Substitutions in a nanobody against a BssS family protein

The surface this nanobody covers on its target, a BssS family protein, has two parts: a strand with backbone available for hydrogen bonding, and a loop bearing hydrophobic side chains. Every structure and binding effect described here is a computed prediction rather than a measurement.

The target sequence is: MSKGLHINPIAGWQFKAVEHLQLVLMEISYLSTPFQNLDEAQKAPLLGLTAQEARELSEALRRSAEHLEGLQMRSPEGPKH

The starting nanobody is: EVQLVESGGGLVQPGGSLRLSCAASGRTSSIIYSAWYRQAPGKGRELVAGILTSGDTRYADSVKGRFTISRDNAKNTLYLQMNSLRPEDTAVYYCAAKALEPDPDNPYSATLYLYWGQGTLVTVSS

This is the structural model for those sequences.
Amino acid sequence: MSKGLHINPIAGWQFKAVEHLQLVLMEISYLSTPFQNLDEAQKAPLLGLTAQEARELSEALRRSAEHLEGLQMRSPEGPKH
Amino acid sequence: EVQLVESGGGLVQPGGSLRLSCAASGRTSSIIYSAWYRQAPGKGRELVAGILTSGDTRYADSVKGRFTISRDNAKNTLYLQMNSLRPEDTAVYYCAAKALEPDPDNPYSATLYLYWGQGTLVTVSS
Repeated sequence: MSKGLHINPIAGWQFKAVEHLQLVLMEISYLSTPFQNLDEAQKAPLLGLTAQEARELSEALRRSAEHLEGLQMRSPEGPKH
Repeated sequence: EVQLVESGGGLVQPGGSLRLSCAASGRTSSIIYSAWYRQAPGKGRELVAGILTSGDTRYADSVKGRFTISRDNAKNTLYLQMNSLRPEDTAVYYCAAKALEPDPDNPYSATLYLYWGQGTLVTVSS
């Protein structure tokens, strides 16, 4: 088995706000095996986020996606501000 | 949604080569896995080769060393290079993709969907 970086692709998600816990519950599904085993997607542990943590995570994901998209556009040399 | 269209099938003599193509359209940026399956007459559909977004590949034992799966992300096209073809490779070949789709009725949920092309016939006959 190679000791390289192992990346588990996301296979789904579900979020649910639960008032009595004061948390947003985050359920992430992912793939851990090659394609012929993809119908056996696994679930990561259920995670709870406060509303503030959920807002901050959302912003970090948005910034990360925008950064990645800028790299894919082969950023032309532009002026810095 | 993702649409898949295969091409490149045909009649070829044993020992010959063919290259199959699968053009993807629609929400192609959500595709996480692509594969070729095949179905011979009277048999079930079987995996031929698969490729993950990481580039990792898997092949059925019967095609290892003869077939190569590859993907051109800029063109959203999946390929299957088939060399040293045998009569046993005769089948309809299907392109398949798994793509993550938001649930249209629940904005807090997304799940993986499986899409298929209509297939392209490969006949290997002496």

Numbering runs sequentially along each chain, following no antibody scheme. In the binder's CDR3, Tyr108, Ala110 and Leu112 pair backbone to backbone with target Phe15, Trp13 and Ala11, respectively. At the loop, binder Tyr33 rests against target Phe35 and Leu38, and binder Lys98 also meets Leu38.

All substitutions are in the binder. Each variant is built on, and compared with, the best design so far, called the template.

Q: Is binding gained or reduced with Tyr33His and Ala35Val in CDR1?

A: Neither; predicted binding is about the same, so the template stays. His33 keeps target Leu38 but trades Phe35 for Leu31, while binder Val35 adds contact with Leu38. These changes may offset each other.

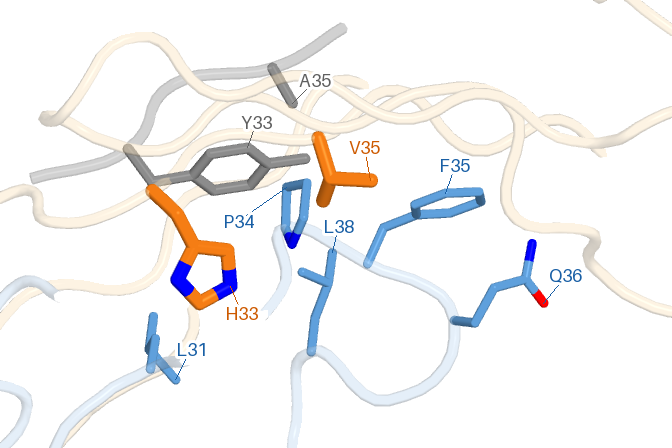
Tyr33His and Ala35Val near target Leu31, Phe35 and Leu38, with old side chains gray, new ones orange and target residues blue. In every panel, a dashed line is a polar contact in that particular model; only those that persist from model to model count as bonds in the text.

Q: If the CDR3 variant Ser109Gly were made, would it lose grip on the target?

A: No, its modelled grip stays about the same. The serine's hydrogen bond to the target Trp13 backbone disappears, but binder Asp103 and Asn106 gain bonds to target Gln14, perhaps compensating. Serine stays in the template.

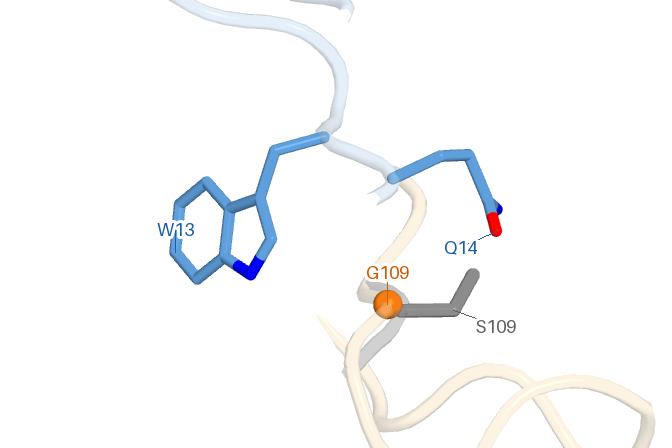
Ser109Gly beside target Trp13 and Gln14.

Q: If Thr111Ser and Tyr113Lys were adopted in CDR3, would they be worth keeping?

A: Yes, predicted binding improves, and this becomes the template. Residue 111 only grazes target Ala11 and Gly12 either way, and Lys113 brushes target Leu38 where tyrosine has no stable contact. Such faint contacts do not explain the gain, and neither substitution can be credited alone.

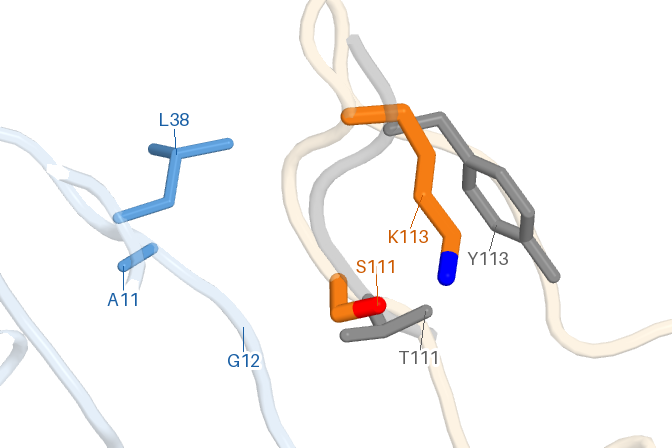
Thr111Ser and Tyr113Lys with target Ala11, Gly12 and Leu38.

Q: Suppose Tyr108Trp and Ser111Ile were introduced into CDR3. What would happen to binding?

A: It is predicted to weaken. Trp108 preserves the backbone bond and packing with target Phe15, and Ile111 hardly reaches the target, yet the nanobody shifts. Binder Ile32 gains packing against target Pro9, Ala11 and Leu31, while binder Lys98 and Ser109 lose hydrogen bonds to the target backbone. Either larger side chain could be responsible.

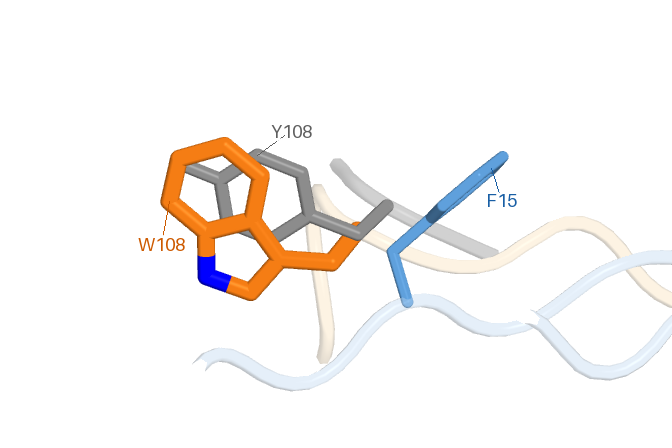
Tyr108Trp beside target Phe15.

Q: Is binding gained or reduced with Ser109Gly and Ser111Tyr?

A: Reduced, in the prediction. Gly109 again gives up the bond to target Trp13 as other binder residues pick up target Gln14, and Tyr111 only skims target Ala11 and Gly12. Since Ser109Gly alone is neutral on the earlier template, suspicion falls on the tyrosine, which adds bulk without packing.

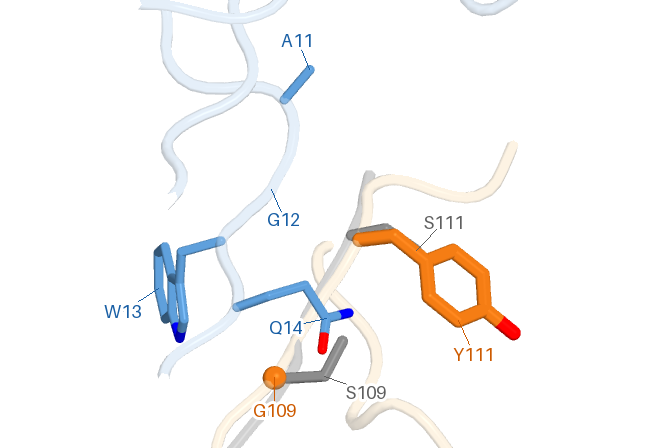
Ser109Gly and Ser111Tyr along target Ala11 to Gln14.

Q: If a variant with Tyr108Gly and Ala110Val were made, would it lose grip?

A: Yes, its predicted grip loosens greatly. The original residues pair with and lie against target Phe15 and Trp13, whereas the variant cannot be placed reliably. Removing a ring and adding a branched side chain may together disrupt the strand pairing.

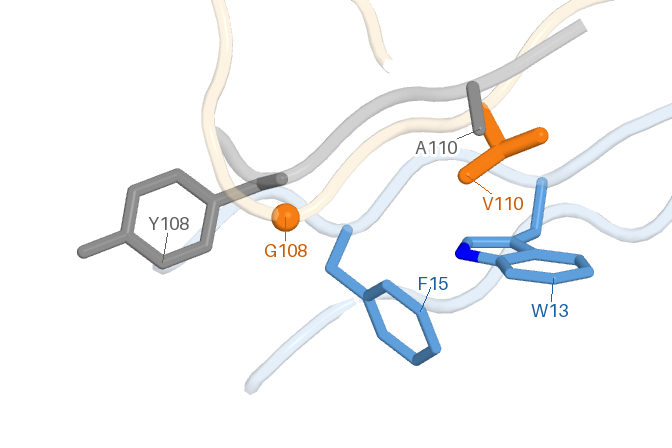
Tyr108Gly and Ala110Val with target Trp13 and Phe15.

Q: Would Asp56Leu in CDR2 and Ala110Phe in CDR3 be worth keeping?

A: No, computed binding declines sharply, and no dependable bound arrangement emerges. In the template, Asp56 merely brushes target Met1, while Ala110 sits against target Trp13. Crowding by phenylalanine is therefore the likelier cause, though the pair leaves this unproven.

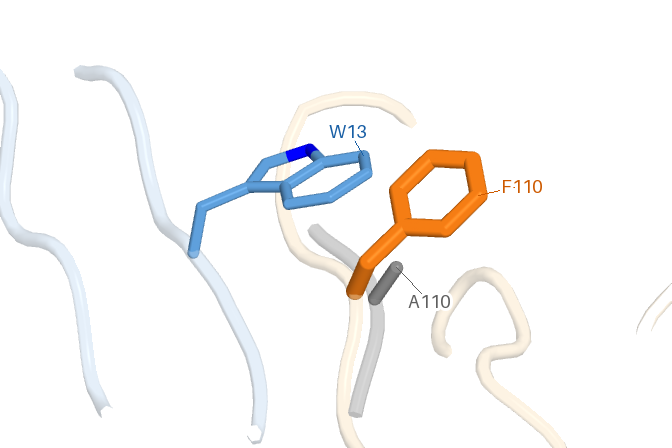
Ala110Phe beside target Trp13.

Q: Suppose Ile32Tyr in CDR1 were combined with Ala110Val. What would happen?

A: Binding is expected to weaken. Residue 32 stays peripheral, grazing target Pro9, Leu31 and Pro34 instead of Pro9 and Ile10. Val110 still pairs with target Trp13, but hydrogen bonds from binder Lys98 to target Pro34 and from binder Ser109 to Trp13 are lost.

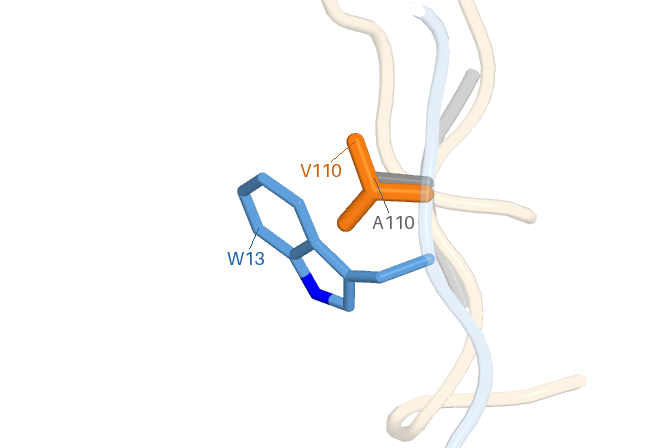
Ala110Val, one substitution of the pair, beside target Trp13.

Q: Is binding gained or reduced with Ala110Val alone?

A: Reduced, as modelled. The same hydrogen bonds vanish, although Val110 keeps alanine's contacts with target Trp13 and binder Leu100 gains packing against target Ile10 and Ala11. Valine is thus sufficient for a decline, perhaps because its branched side chain nudges the paired strands out of their preferred fit.

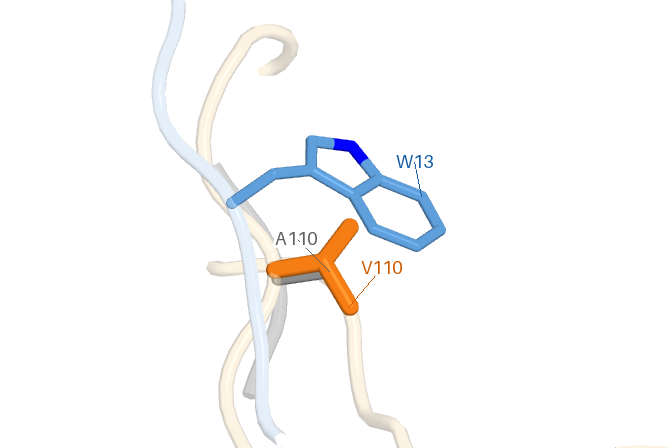
Ala110Val alone beside target Trp13.

Q: If the Tyr33Met variant were made, would it lose grip?

A: No, its predicted grip is much the same, and the template stands. Methionine retains tyrosine's contact with target Phe35 and adds Pro34, suggesting that this nonpolar patch does not require an aromatic partner.

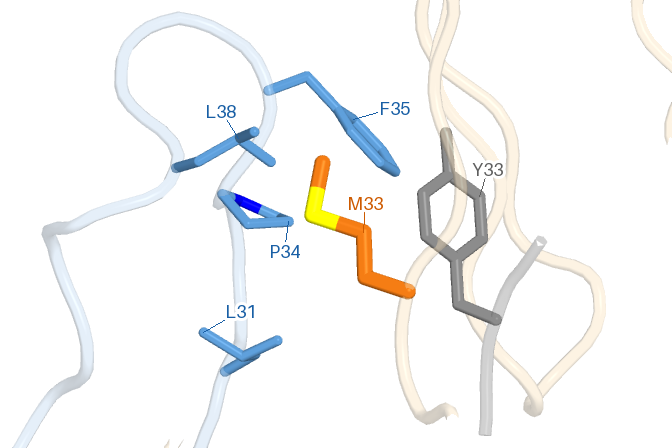
Tyr33Met near target Leu31, Pro34, Phe35 and Leu38.

Q: If Leu52Thr were adopted in CDR2, would it be worth keeping?

A: Yes, modelled binding improves, making this the new template. Leucine lies against target Pro34, while threonine reaches both Pro34 and Phe35. Binder Tyr33 also gains Pro34, and binder Leu112 gains target Leu31. The smaller side chain may let the target loop settle closer.

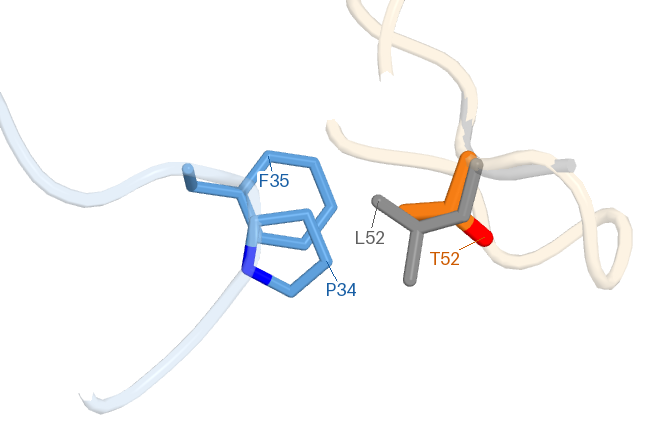
Leu52Thr beside target Pro34 and Phe35.

Q: Suppose Gly50Tyr were introduced into CDR2. What would happen to binding?

A: The prediction is that it weakens. Glycine scarcely meets target Phe35, whereas tyrosine presses on Pro34 and Phe35. However, binder Thr52 and Arg58 lose Phe35, and binder Leu112 loses target Leu31. The ring seems to make its contacts by displacing existing ones.

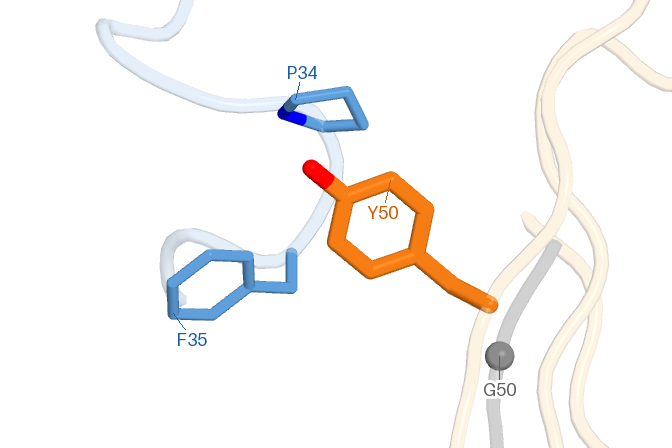
Gly50Tyr beside target Pro34 and Phe35.

Q: Is binding gained or reduced with Ser109Met?

A: Neither; computed binding hardly moves, and serine stays. Methionine exchanges the hydrogen bond to target Trp13 for packing against Gln14. As with glycine here, that bond appears replaceable.

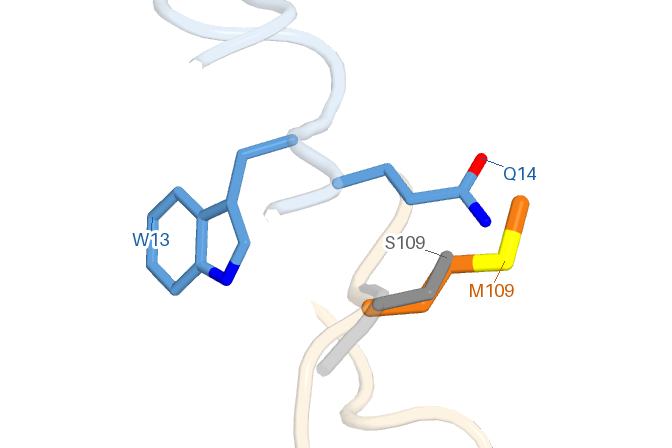
Ser109Met beside target Trp13 and Gln14.

Q: Would a variant with Tyr108Phe and Leu112Ile lose grip?

A: Yes, its grip is predicted to loosen. Phe108 keeps tyrosine's contacts with target Phe15. Ile112 still pairs with target Ala11 but loses leucine's packing against Leu31 and Leu38. Isoleucine branches nearer the backbone, which may keep it from reaching the loop, although neither substitution is tested alone.

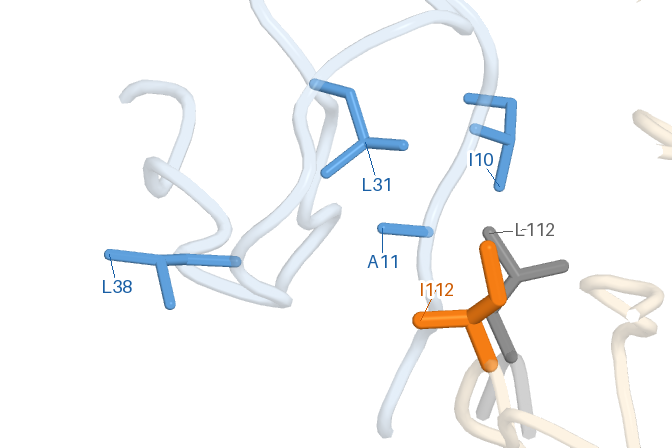
Leu112Ile among target Ile10, Ala11, Leu31 and Leu38.

Q: If Thr52Arg were adopted, would it be worth keeping?

A: No, predicted binding declines. Arginine holds target Pro34 but lets go of Phe35. Like the earlier leucine, it may be too large for the fit that threonine allows, and it brings charge to a nonpolar patch.

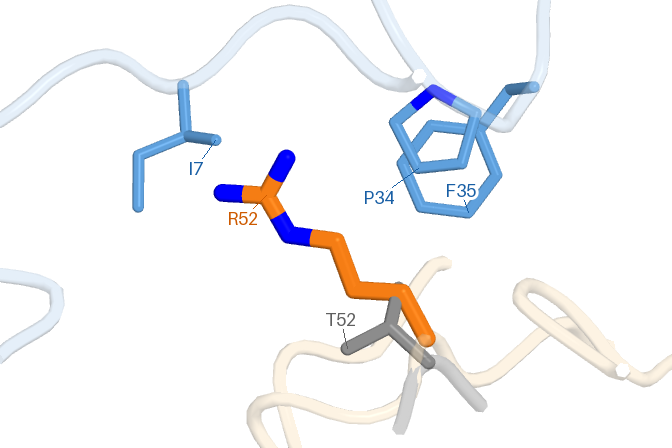
Thr52Arg with target Ile7, Pro34 and Phe35.

Q: Suppose Lys98Arg were introduced into CDR3. What would happen?

A: Modelled binding weakens. Arginine retains the hydrogen bonds to the backbone of target Pro34 and Gln36 and the packing against Leu38, but binder Leu112 loses target Leu31. The charge is conserved, so the broader tip may be what fits less well.

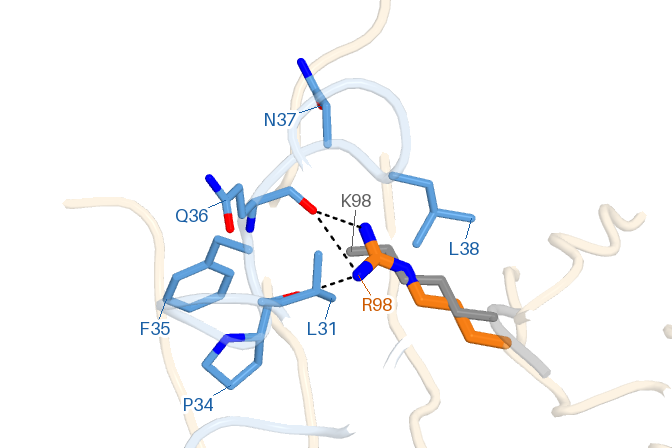
Lys98Arg near target Leu31, Pro34, Gln36 and Leu38.

Q: Is binding gained or reduced with Ala110Val now that the template carries Thr52?

A: Reduced again, by prediction. Pairing with target Trp13 survives, but binder Ser109 loses its bond there, and binder Leu100 trades Trp13 for target Ala11. Seeing this on a second template strengthens the inference that position 110 has little room.

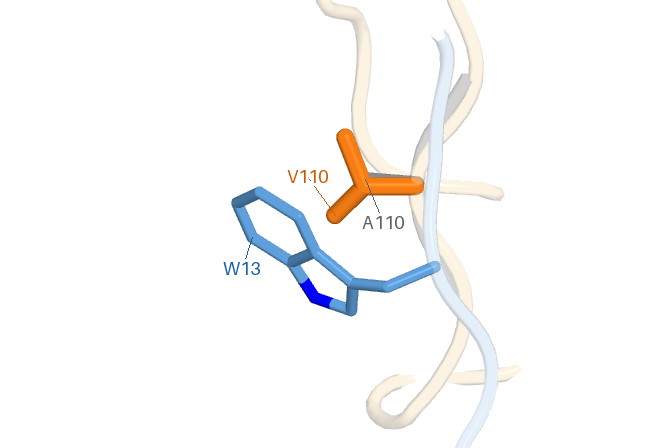
Ala110Val in the Thr52 template, beside target Trp13.

Q: If the Lys98Asp variant were made, would it lose grip?

A: Yes, its computed grip loosens drastically. Aspartate still touches target Leu38, but the bonds to Pro34 and Gln36 are gone. The nanobody shifts, and despite new packing by its Ile32 and Tyr33, it loses contacts with target Phe35. Lysine can donate hydrogen bonds to backbone carbonyls; a short, negative aspartate cannot, and may repel them.

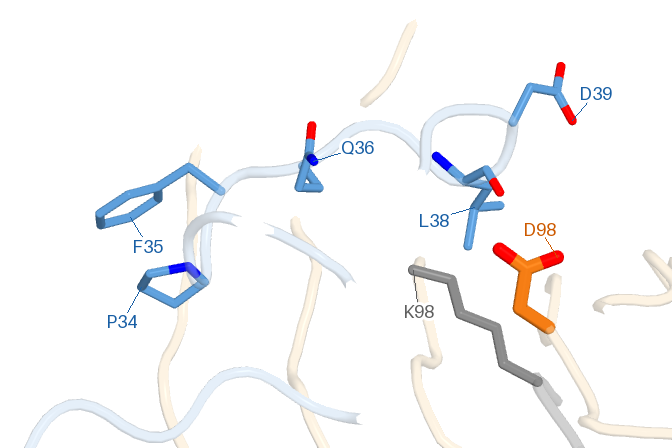
Lys98Asp near target Pro34, Phe35, Gln36, Leu38 and Asp39.

Q: If Tyr33Leu were adopted, would it be worth keeping?

A: Yes, predicted binding improves, and leucine joins the template. It meets target Pro34 and Phe35 just as tyrosine does, so the contacts alone do not explain the gain. Given methionine's neutral result on an earlier template, leucine's compact shape may matter beyond its hydrophobicity.

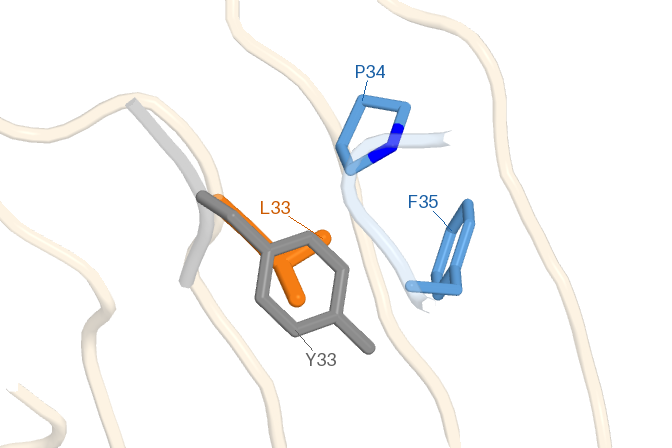
Tyr33Leu beside target Pro34 and Phe35.

The best design in this series carries Tyr33Leu, Leu52Thr, Thr111Ser and Tyr113Lys, and is predicted to bind far better than the starting nanobody.

Its sequence is: EVQLVESGGGLVQPGGSLRLSCAASGRTSSIILSAWYRQAPGKGRELVAGITTSGDTRYADSVKGRFTISRDNAKNTLYLQMNSLRPEDTAVYYCAAKALEPDPDNPYSASLKLYWGQGTLVTVSS

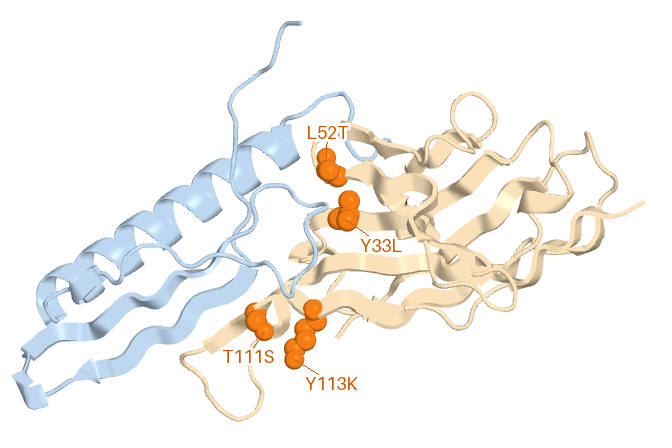
The final complex, with the target pale blue, the binder pale orange and side chains that differ from the start as orange spheres.

What does this target want from a binder? Along its strand, the predictions favor backbone pairing through binder positions 108, 110 and 112: tyrosine at 108 against target Phe15, a small alanine at 110 against target Trp13, and leucine at 112 bridging target Ala11 to Leu31 and Leu38. Binder position 109 is tolerant, while Ser111 and Lys113 are supported only as a pair.

At the target loop, they favor binder Lys98 bonding to the backbone of Pro34, Phe35 and Gln36. Around that proline and phenylalanine, they prefer the binder's compact Leu33 and small Thr52, with its Arg58 also against the ring. They argue against aspartate or even arginine at binder position 98, and against added bulk at 50, 52, 110 and possibly 111, even where a larger side chain offers new contacts.